Biochemist: The target is phosphoribosylglycinamide formyltransferase from Actinomycetota: MSARLVVLASGWGSNAQSIINAEKAQLLDVQVVGVVSNHLDAFVLTRARDAAIPAFHVGREEGEDRHTYDSRLAHVVKALKPEVVVLAGWMRILSNHFITAVGAPIINVHPALPGEFAGTQAIERAFAERDSGRASSGVMVHLVPDEGVDDGPVLGTTVVPILESDMLEDFATRMHQAEHHLLVNVLSQFTATISHLSS

The starting binder is a nanobody, numbered sequentially along its chain: QVQLQESGGGLVQPGGSLRLSCAASGFTFRVFVDSWVRQAPGEGREWVSSILSNGGVAYYADSVKGRFTIARDNVKNTLYLLMDSLKSDDTAVYYCARMELRTARISWGQGTQVTVSS

Computed backbone of the complex, before any changes:
Amino acid sequence: MSARLVVLASGWGSNAQSIINAEKAQLLDVQVVGVVSNHLDAFVLTRARDAAIPAFHVGREEGEDRHTYDSRLAHVVKALKPEVVVLAGWMRILSNHFITAVGAPIINVHPALPGEFAGTQAIERAFAERDSGRASSGVMVHLVPDEGVDDGPVLGTTVVPILESDMLEDFATRMHQAEHHLLVNVLSQFTATISHLSS
Amino acid sequence: QVQLQESGGGLVQPGGSLRLSCAASGFTFRVFVDSWVRQAPGEGREWVSSILSNGGVAYYADSVKGRFTIARDNVKNTLYLLMDSLKSDDTAVYYCARMELRTARISWGQGTQVTVSS
Repeated sequence: MSARLVVLASGWGSNAQSIINAEKAQLLDVQVVGVVSNHLDAFVLTRARDAAIPAFHVGREEGEDRHTYDSRLAHVVKALKPEVVVLAGWMRILSNHFITAVGAPIINVHPALPGEFAGTQAIERAFAERDSGRASSGVMVHLVPDEGVDDGPVLGTTVVPILESDMLEDFATRMHQAEHHLLVNVLSQFTATISHLSS
Repeated sequence: QVQLQESGGGLVQPGGSLRLSCAASGFTFRVFVDSWVRQAPGEGREWVSSILSNGGVAYYADSVKGRFTIARDNVKNTLYLLMDSLKSDDTAVYYCARMELRTARISWGQGTQVTVSS
């Protein structure tokens, strides 16, 4: 009854690693059937290979338009027959063409609460607001129904405090730990809900 | 294609309560996520709450946590939002939405106005 999971990531892949660890520890009833990156050198691909998970590089070719790239990406992902696709540090906006072609729910993790710090460097931007009295930020996990940025149905959030004694690295570590925990928790509940239910 | 219709909005004083309903009709797949999303004048959409069709697990925005409760009546195929301790900041058009999980398709209701004013 393991749900088939594909992970898309562009870099270091700590969220992907937390999913792999949870699968191995049987905290998630999933099978990670592939890890896909748009960057050949992304460490997340090494993490996949070390865990004996198929690793795929699908990089944009020079001059390739978005639709053509997204078609190639969708072909690779769809061939893995995912029941859930997870964006775990994926740094490109997915087109409606990709989302429709894949035919499985797509989940994203973002290091901000809904409506806050959209886009890049959300952790750094939240931390900089400490000087103006900001006491917390957070993380969210949400569905990706279309090309909209951070506006799909939210499946969970965690509030993360910003402490007076923090350096940026302290806050970033706390944020990343919250991301890992939230993503695994949401995936556990989400995959249990979607897996082979016929009522 | 599922069709969604909200009701239950209106004018209420701060501290008051409302119950929004979202009746679903027409064809729907077995596995979905239902959500409430609101939009205040001149602002973007703000997610309020979500509930999984079968797991019973509910998620809330921090701005409404402890005050709002999302629920479903599966017999009536109706989604609810129970809103307590209303504030002026809750003034918005509230939409329900259903996302089919196998296709990523979202169906939206037409919206119901909630106005919190003294």

Structural biologist: Every structure and binding outcome here is a computational prediction, and none comes from an assay.

Biochemist: The first trial is L to D at binder position 101, in CDR3, where leucine rests against target P105, L143 and F190. How does predicted affinity change?

Structural biologist: It falls. No reliable binding pose emerges, probably because a charged carboxylate suits this nonpolar patch poorly.

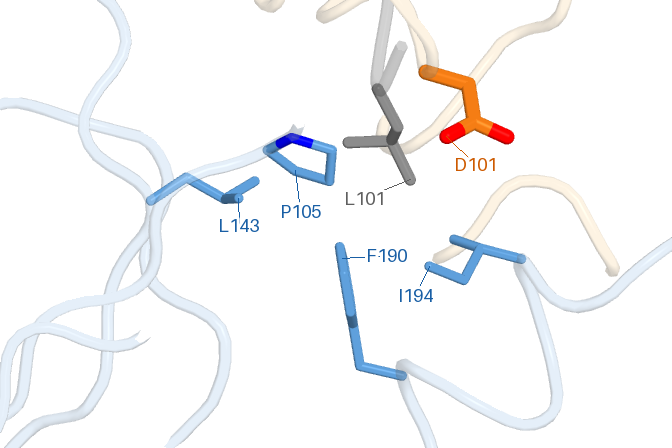
L to D at 101, overlaid on the earlier pose, with the old side chain gray, the new one orange, and target P105, L143 and F190 blue. Throughout, dashed lines are the polar contacts of just the one model drawn; only those that persist from model to model count as bonds in the text.

Biochemist: Next come V to W at 33, in CDR1, and Y to M at 59, in CDR2. The valine contacts target L143 and L155. The tyrosine lies against target L155 and G156, hydrogen bonding to Q189 and the L155 backbone. How does this compare with the best design so far?

Structural biologist: It probably underperforms, and its placement is uncertain. Tryptophan may crowd the interface, and methionine lacks tyrosine's hydroxyl; either could be responsible.

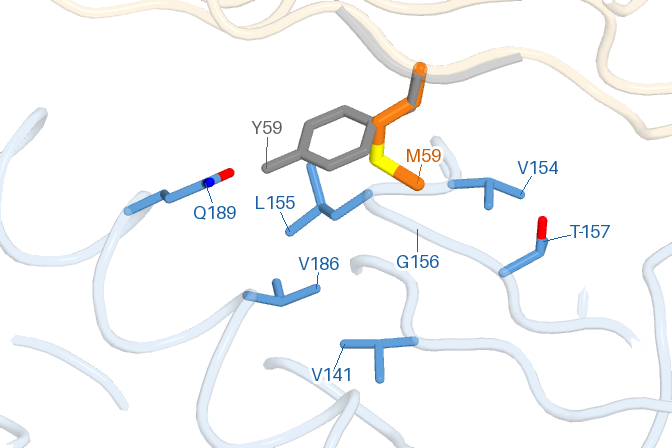
Y to M at 59, overlaid on the earlier pose, near target L155, G156 and Q189.

Biochemist: Would you keep or drop Y to W at 59 alone, replacing that same hydrogen-bonding tyrosine?

Structural biologist: Drop it; predicted binding suffers, with no dependable pose. Tryptophan is aromatic too, but its larger ring may not reproduce tyrosine's fit.

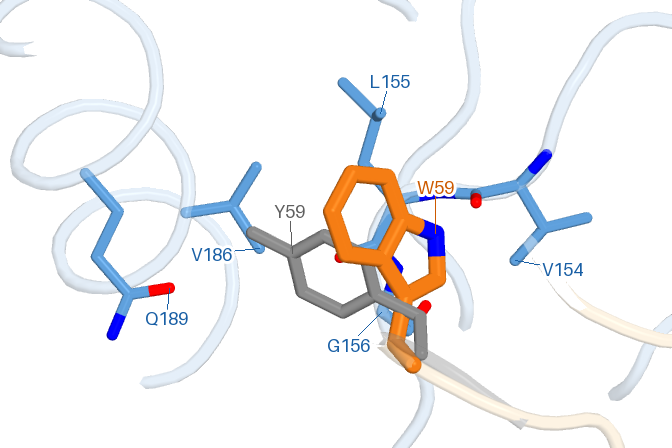
Y to W at 59, overlaid on the earlier pose, beside target L155 and Q189.

Biochemist: Take Y to I at 59 with R to T at 30, a CDR1 residue grazing target L197 and S199. Good idea or bad?

Structural biologist: Bad idea; computed binding drops. The pose is unresolved. Losing tyrosine's ring and hydroxyl is a plausible cause, though the arginine could matter too.

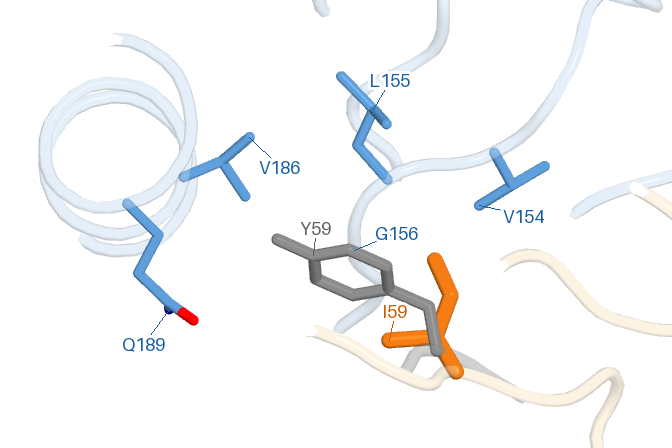
Y to I at 59, with target L155, G156 and Q189.

Biochemist: Now S to T at 50, in CDR2, and R to Y at 102, in CDR3. The serine hydrogen bonds to the target's V154 backbone, and the arginine skims target G103 and A104. Is binding strength sacrificed?

Structural biologist: No, predicted strength is about the same. Threonine keeps the hydrogen bond and adds packing against V154, while tyrosine stays peripheral. Binder A104 gains contact with target P145, and binder V33 loses target L155. With no clear advantage, neither mutation carries forward.

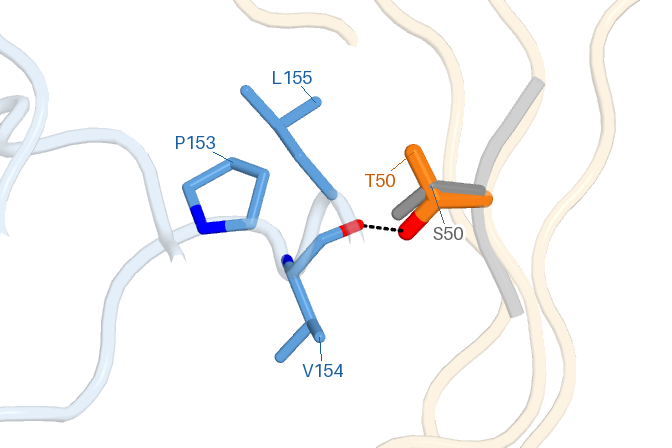
S to T at 50, with target P153, V154 and L155.

Biochemist: What about S to L at 35, in CDR1, with L to K at 101? The serine brushes target P153, and the leucine occupies that nonpolar patch. Tighter or looser?

Structural biologist: Looser, by prediction, and without a convincing pose. Lysine, like aspartate, may be costly to bury there, although added bulk at 35 could contribute.

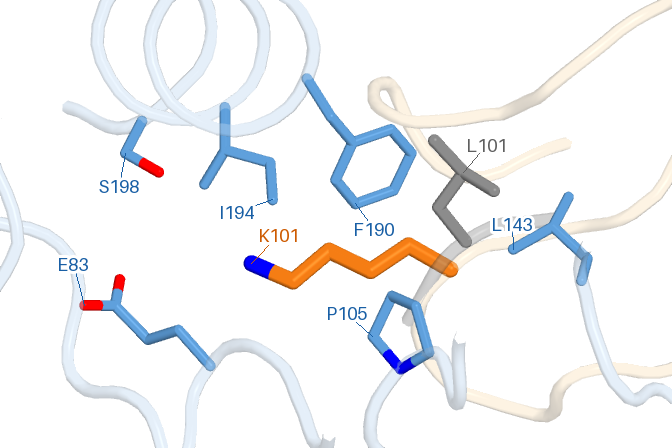
L to K at 101, with target P105, L143 and F190.

Biochemist: How does predicted affinity respond to Y to H at 59, replacing the ring beside target L155 and G156?

Structural biologist: It falls, and the new contacts are uncertain. Histidine can hydrogen bond, but may be too short to reach tyrosine's partners.

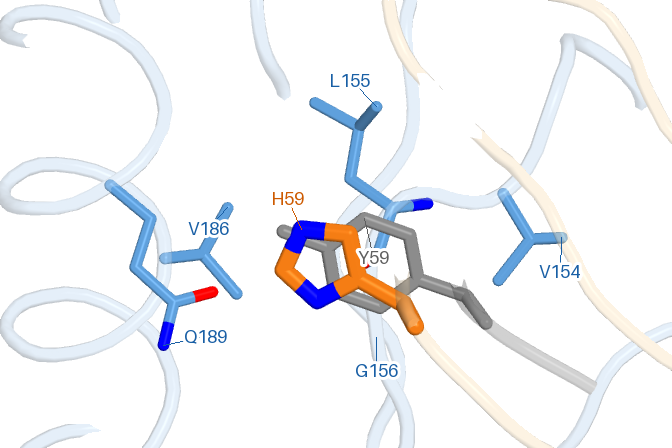
Y to H at 59, with target L155, G156 and Q189.

Biochemist: Evaluate A to D at binder position 104, in CDR3. The alanine only just reaches target I99 and P145.

Structural biologist: It probably underperforms the best design so far. There is no trustworthy pose to inspect, but those nonpolar neighbours would offer a carboxylate little compensation for shedding water.

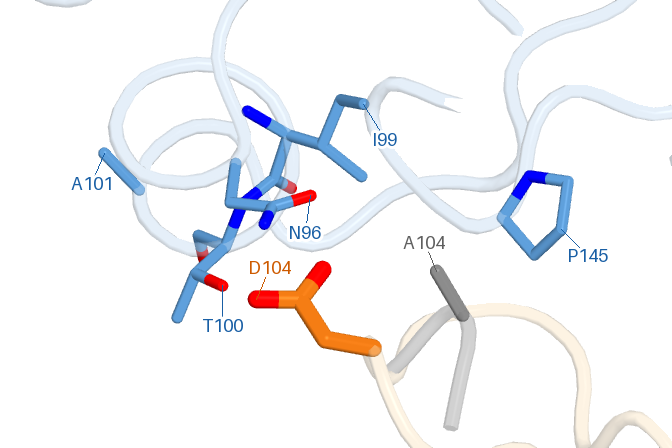
A to D at 104, overlaid on the earlier pose, near target I99 and P145.

Biochemist: Would you keep L to D at 52, where the CDR2 leucine leans on target F190 and T193?

Structural biologist: Drop it; modelled binding suffers, and no clear pose forms. This face of the target helix probably prefers a hydrocarbon side chain to a charge.

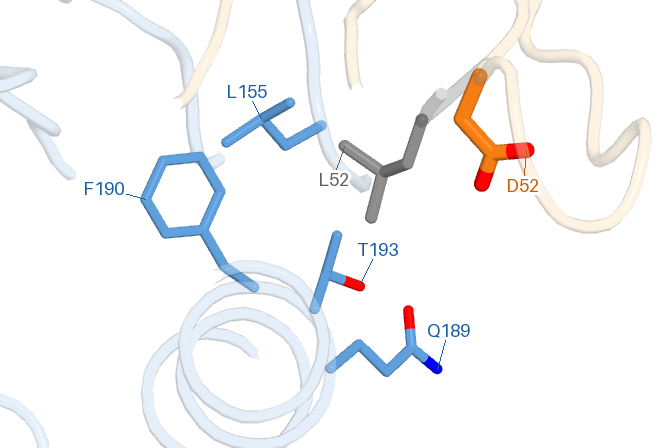
L to D at 52, with target Q189, F190 and T193.

Biochemist: And A to L at 58, in CDR2, where alanine makes no lasting target contact: good idea or bad?

Structural biologist: Good idea; predicted affinity rises sharply, making this the best design so far. Leucine reaches target L155 and the pose shifts. In the binder framework, R45 gains a salt bridge to target D151, while W47 hydrogen bonds to D151 and meets target G152. Binder W47, L52 and V57 lose target P114, T193 and Q189, respectively. The added hydrophobic contact may favor a better overall seating.

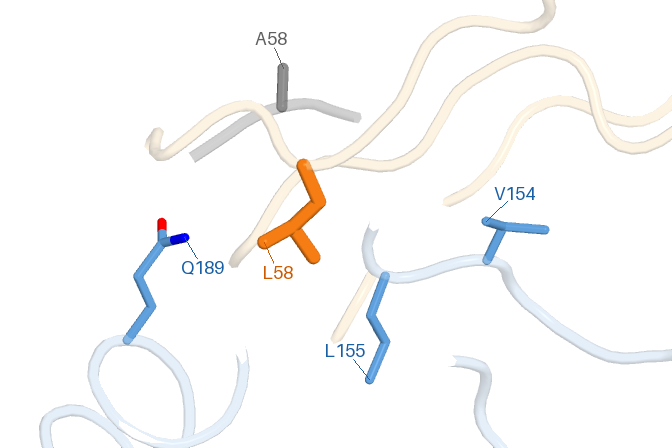
A to L at 58, with target V154, L155 and Q189.

Biochemist: On that design, consider V to S at 31, in CDR1, and L to Y at 58. The valine now touches target T193 and L197, and the leucine target L155. Tighter or looser?

Structural biologist: Much looser in the prediction, with no settled pose. Serine gives up nonpolar surface and tyrosine may be too bulky, but their effects cannot be separated.

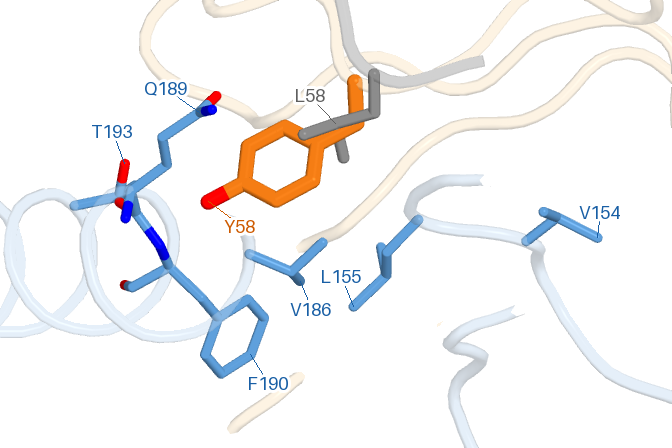
L to Y at 58, with target L155, Q189 and F190.

Biochemist: In CDR3, take M to I at 99 and A to G at 104. The methionine contacts target L143 and P145, and the alanine meets the target's own A104. What happens to predicted affinity?

Structural biologist: It falls. Isoleucine keeps both partners and adds target P153, while glycine makes only glancing contact. Binder Y59 loses target P114, and binder I106 loses P153. A more flexible loop or branching at 99 might be responsible; the contacts don't settle it.

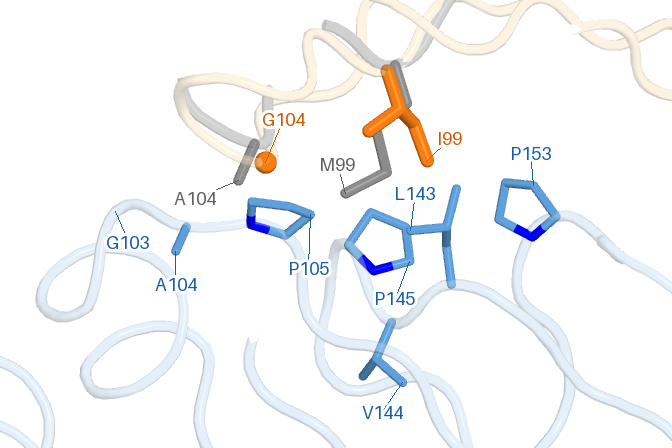
M to I at 99 and A to G at 104, with target A104, L143, P145 and P153.

Biochemist: How does L to E at 58, replacing the leucine against target L155, compare with the best design so far?

Structural biologist: It probably underperforms by a wide margin. Glutamate finds no stable partner, and neighbouring contacts rearrange. This single mutation supports the idea that position 58 needs nonpolar packing.

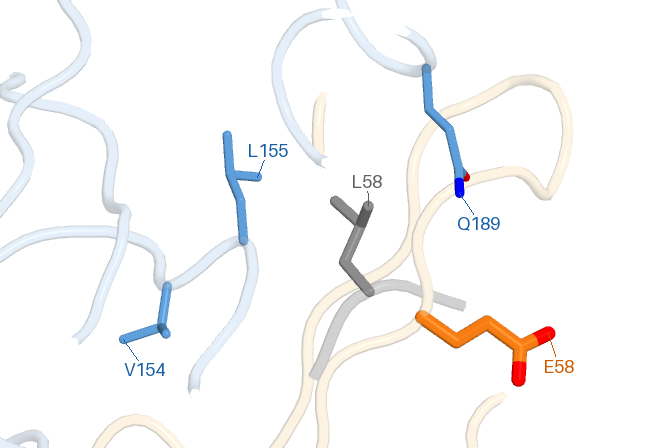
L to E at 58, with target V154, L155 and Q189.

Biochemist: Keep or drop V to A at 33 with S to T at 50? The valine sits against target L143 and L155, and the serine bonds to the target's V154 backbone.

Structural biologist: Drop it; expected binding suffers badly, and the pose is unreliable. Threonine was tolerated earlier, so I suspect a gap left by alanine, but that was a different background with a different companion mutation.

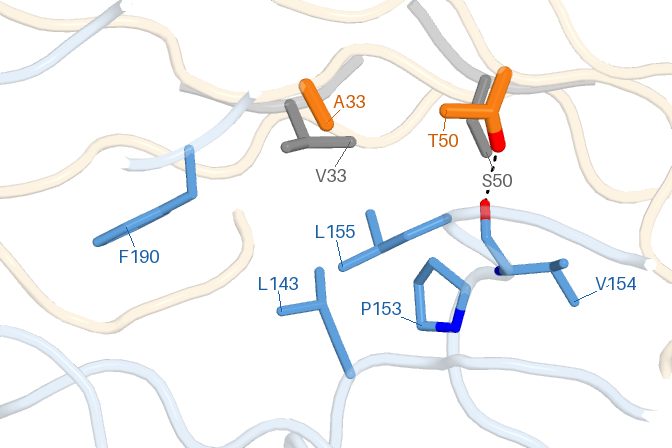
V to A at 33 and S to T at 50, with target L143, V154 and L155.

Biochemist: In CDR2, how about S to T at 53 with Y to L at 59? The serine grazes target T193, and the tyrosine now lies against target P114, V154 and T157. Good idea?

Structural biologist: Bad idea; predicted binding drops steeply, leaving no credible pose. Leucine may be a poor substitute for the flat ring, though the threonine could share the blame.

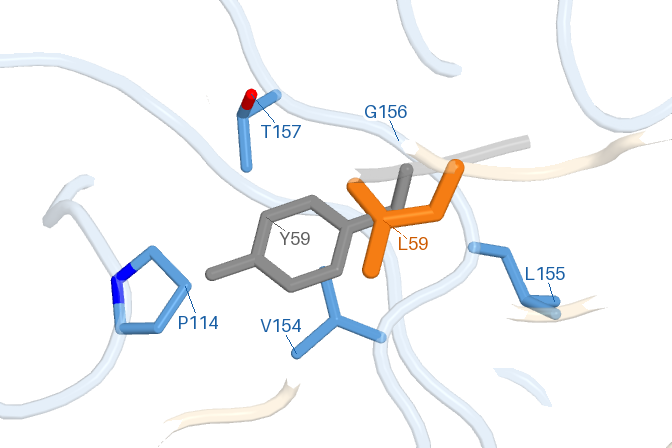
Y to L at 59, with target P114, V154 and T157.

Biochemist: Does L to V at 58 with A to S at 104 sacrifice strength? The old residues touch target L155 and A104, respectively.

Structural biologist: No, computed strength is roughly preserved. Valine still reaches L155, suggesting a smaller branched hydrocarbon can serve, and serine makes only light contacts. The best design so far stays unchanged.

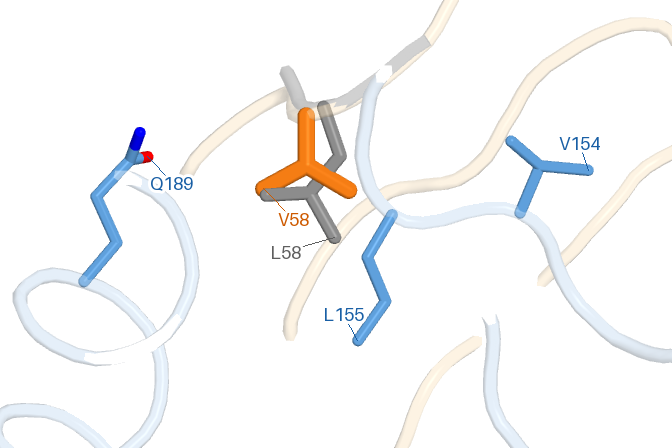
L to V at 58, with target V154, L155 and Q189.

Biochemist: Tighter or looser with Y to K at 59 and M to V at 99? The tyrosine contacts target P114, V154 and T157, and the methionine target L143 and P145.

Structural biologist: Far looser, as modelled. Lysine retains V154 and T157, even hydrogen bonding to the latter, but valine scarcely reaches target P145 and P153. Binder W47 and S50 also lose their packing and hydrogen bond, respectively, with target V154. Both mutations may thin the interface.

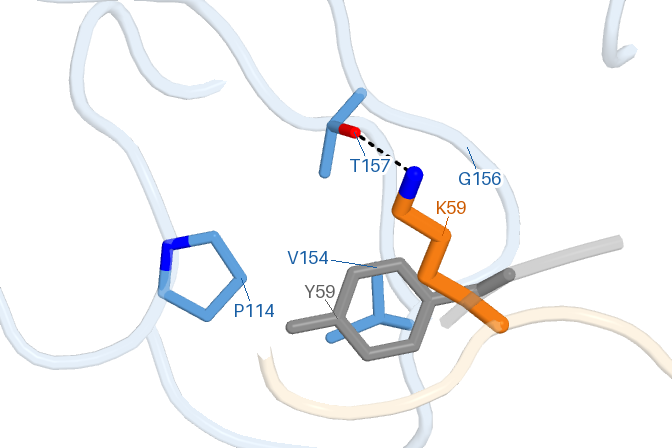
Y to K at 59, with target P114, V154 and T157.

Biochemist: Consider L to F at 101 and I to L at 106, both in CDR3. The leucine touches target P105, F190 and I194, and the isoleucine target P145 and P153. How does predicted affinity change?

Structural biologist: It rises, and both mutations carry forward. Phenylalanine lies against target I194, L197 and S198, while the new leucine keeps both prolines. Binder F32 gains target P105 and F190, and binder R30 hydrogen bonds to the target's L197 backbone, though some contacts go, including binder V33 with target L155. The two aromatic rings may cover the helix better, but neither mutation is tested alone.

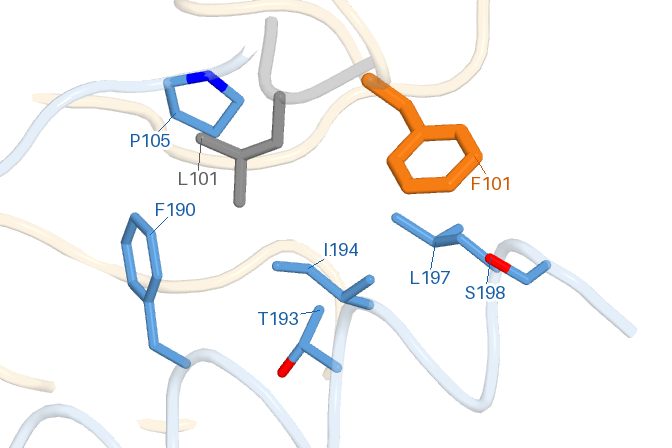
L to F at 101, with target I194, L197 and S198.

Biochemist: Which design is best overall?

Structural biologist: The one combining A to L at 58, L to F at 101 and I to L at 106. It is predicted to bind far better than the start, with a confidently modelled interface: QVQLQESGGGLVQPGGSLRLSCAASGFTFRVFVDSWVRQAPGEGREWVSSILSNGGVLYYADSVKGRFTIARDNVKNTLYLLMDSLKSDDTAVYYCARMEFRTARLSWGQGTQVTVSS

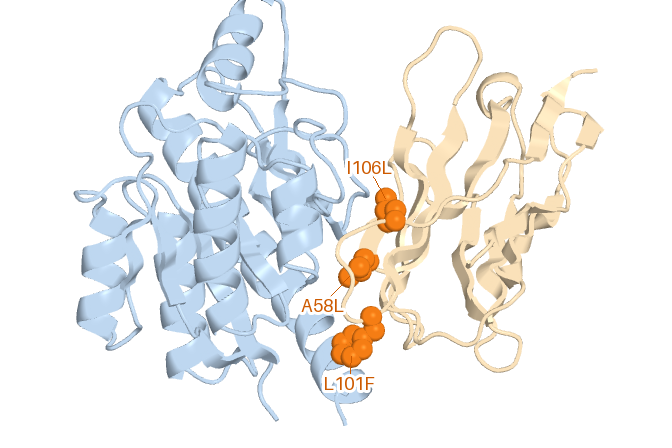
The final complex, with the target pale blue, the binder pale orange and side chains differing from the start as orange spheres.

Biochemist: So what does this target want from a binder?

Structural biologist: The predictions favor nonpolar packing supported by hydrogen bonds. The clearest preference is a medium aliphatic side chain at binder position 58, leucine or probably valine, against target L155. Beside it, tyrosine at 59 follows target V154 through T157, and every variant replacing it fares worse.

Hydrophobic binder residues F32, V33, L52 and F101 cover the target helix from Q189 to S198. Binder M99 meets target P105 and L143, and binder L106 meets target P145 and P153. Polar support includes a small hydroxyl side chain at binder position 50 for the target's V154 backbone, and binder R45 and W47 at target D151, although those two are never varied.

The predictions argue against acidic residues at binder positions 52, 58, 101 and 104. Less certainly, because the mutations come in pairs, they also disfavor lysine at 101, tyrosine at 58, a much larger or smaller residue at 33, and shorter, branched replacements for methionine at 99.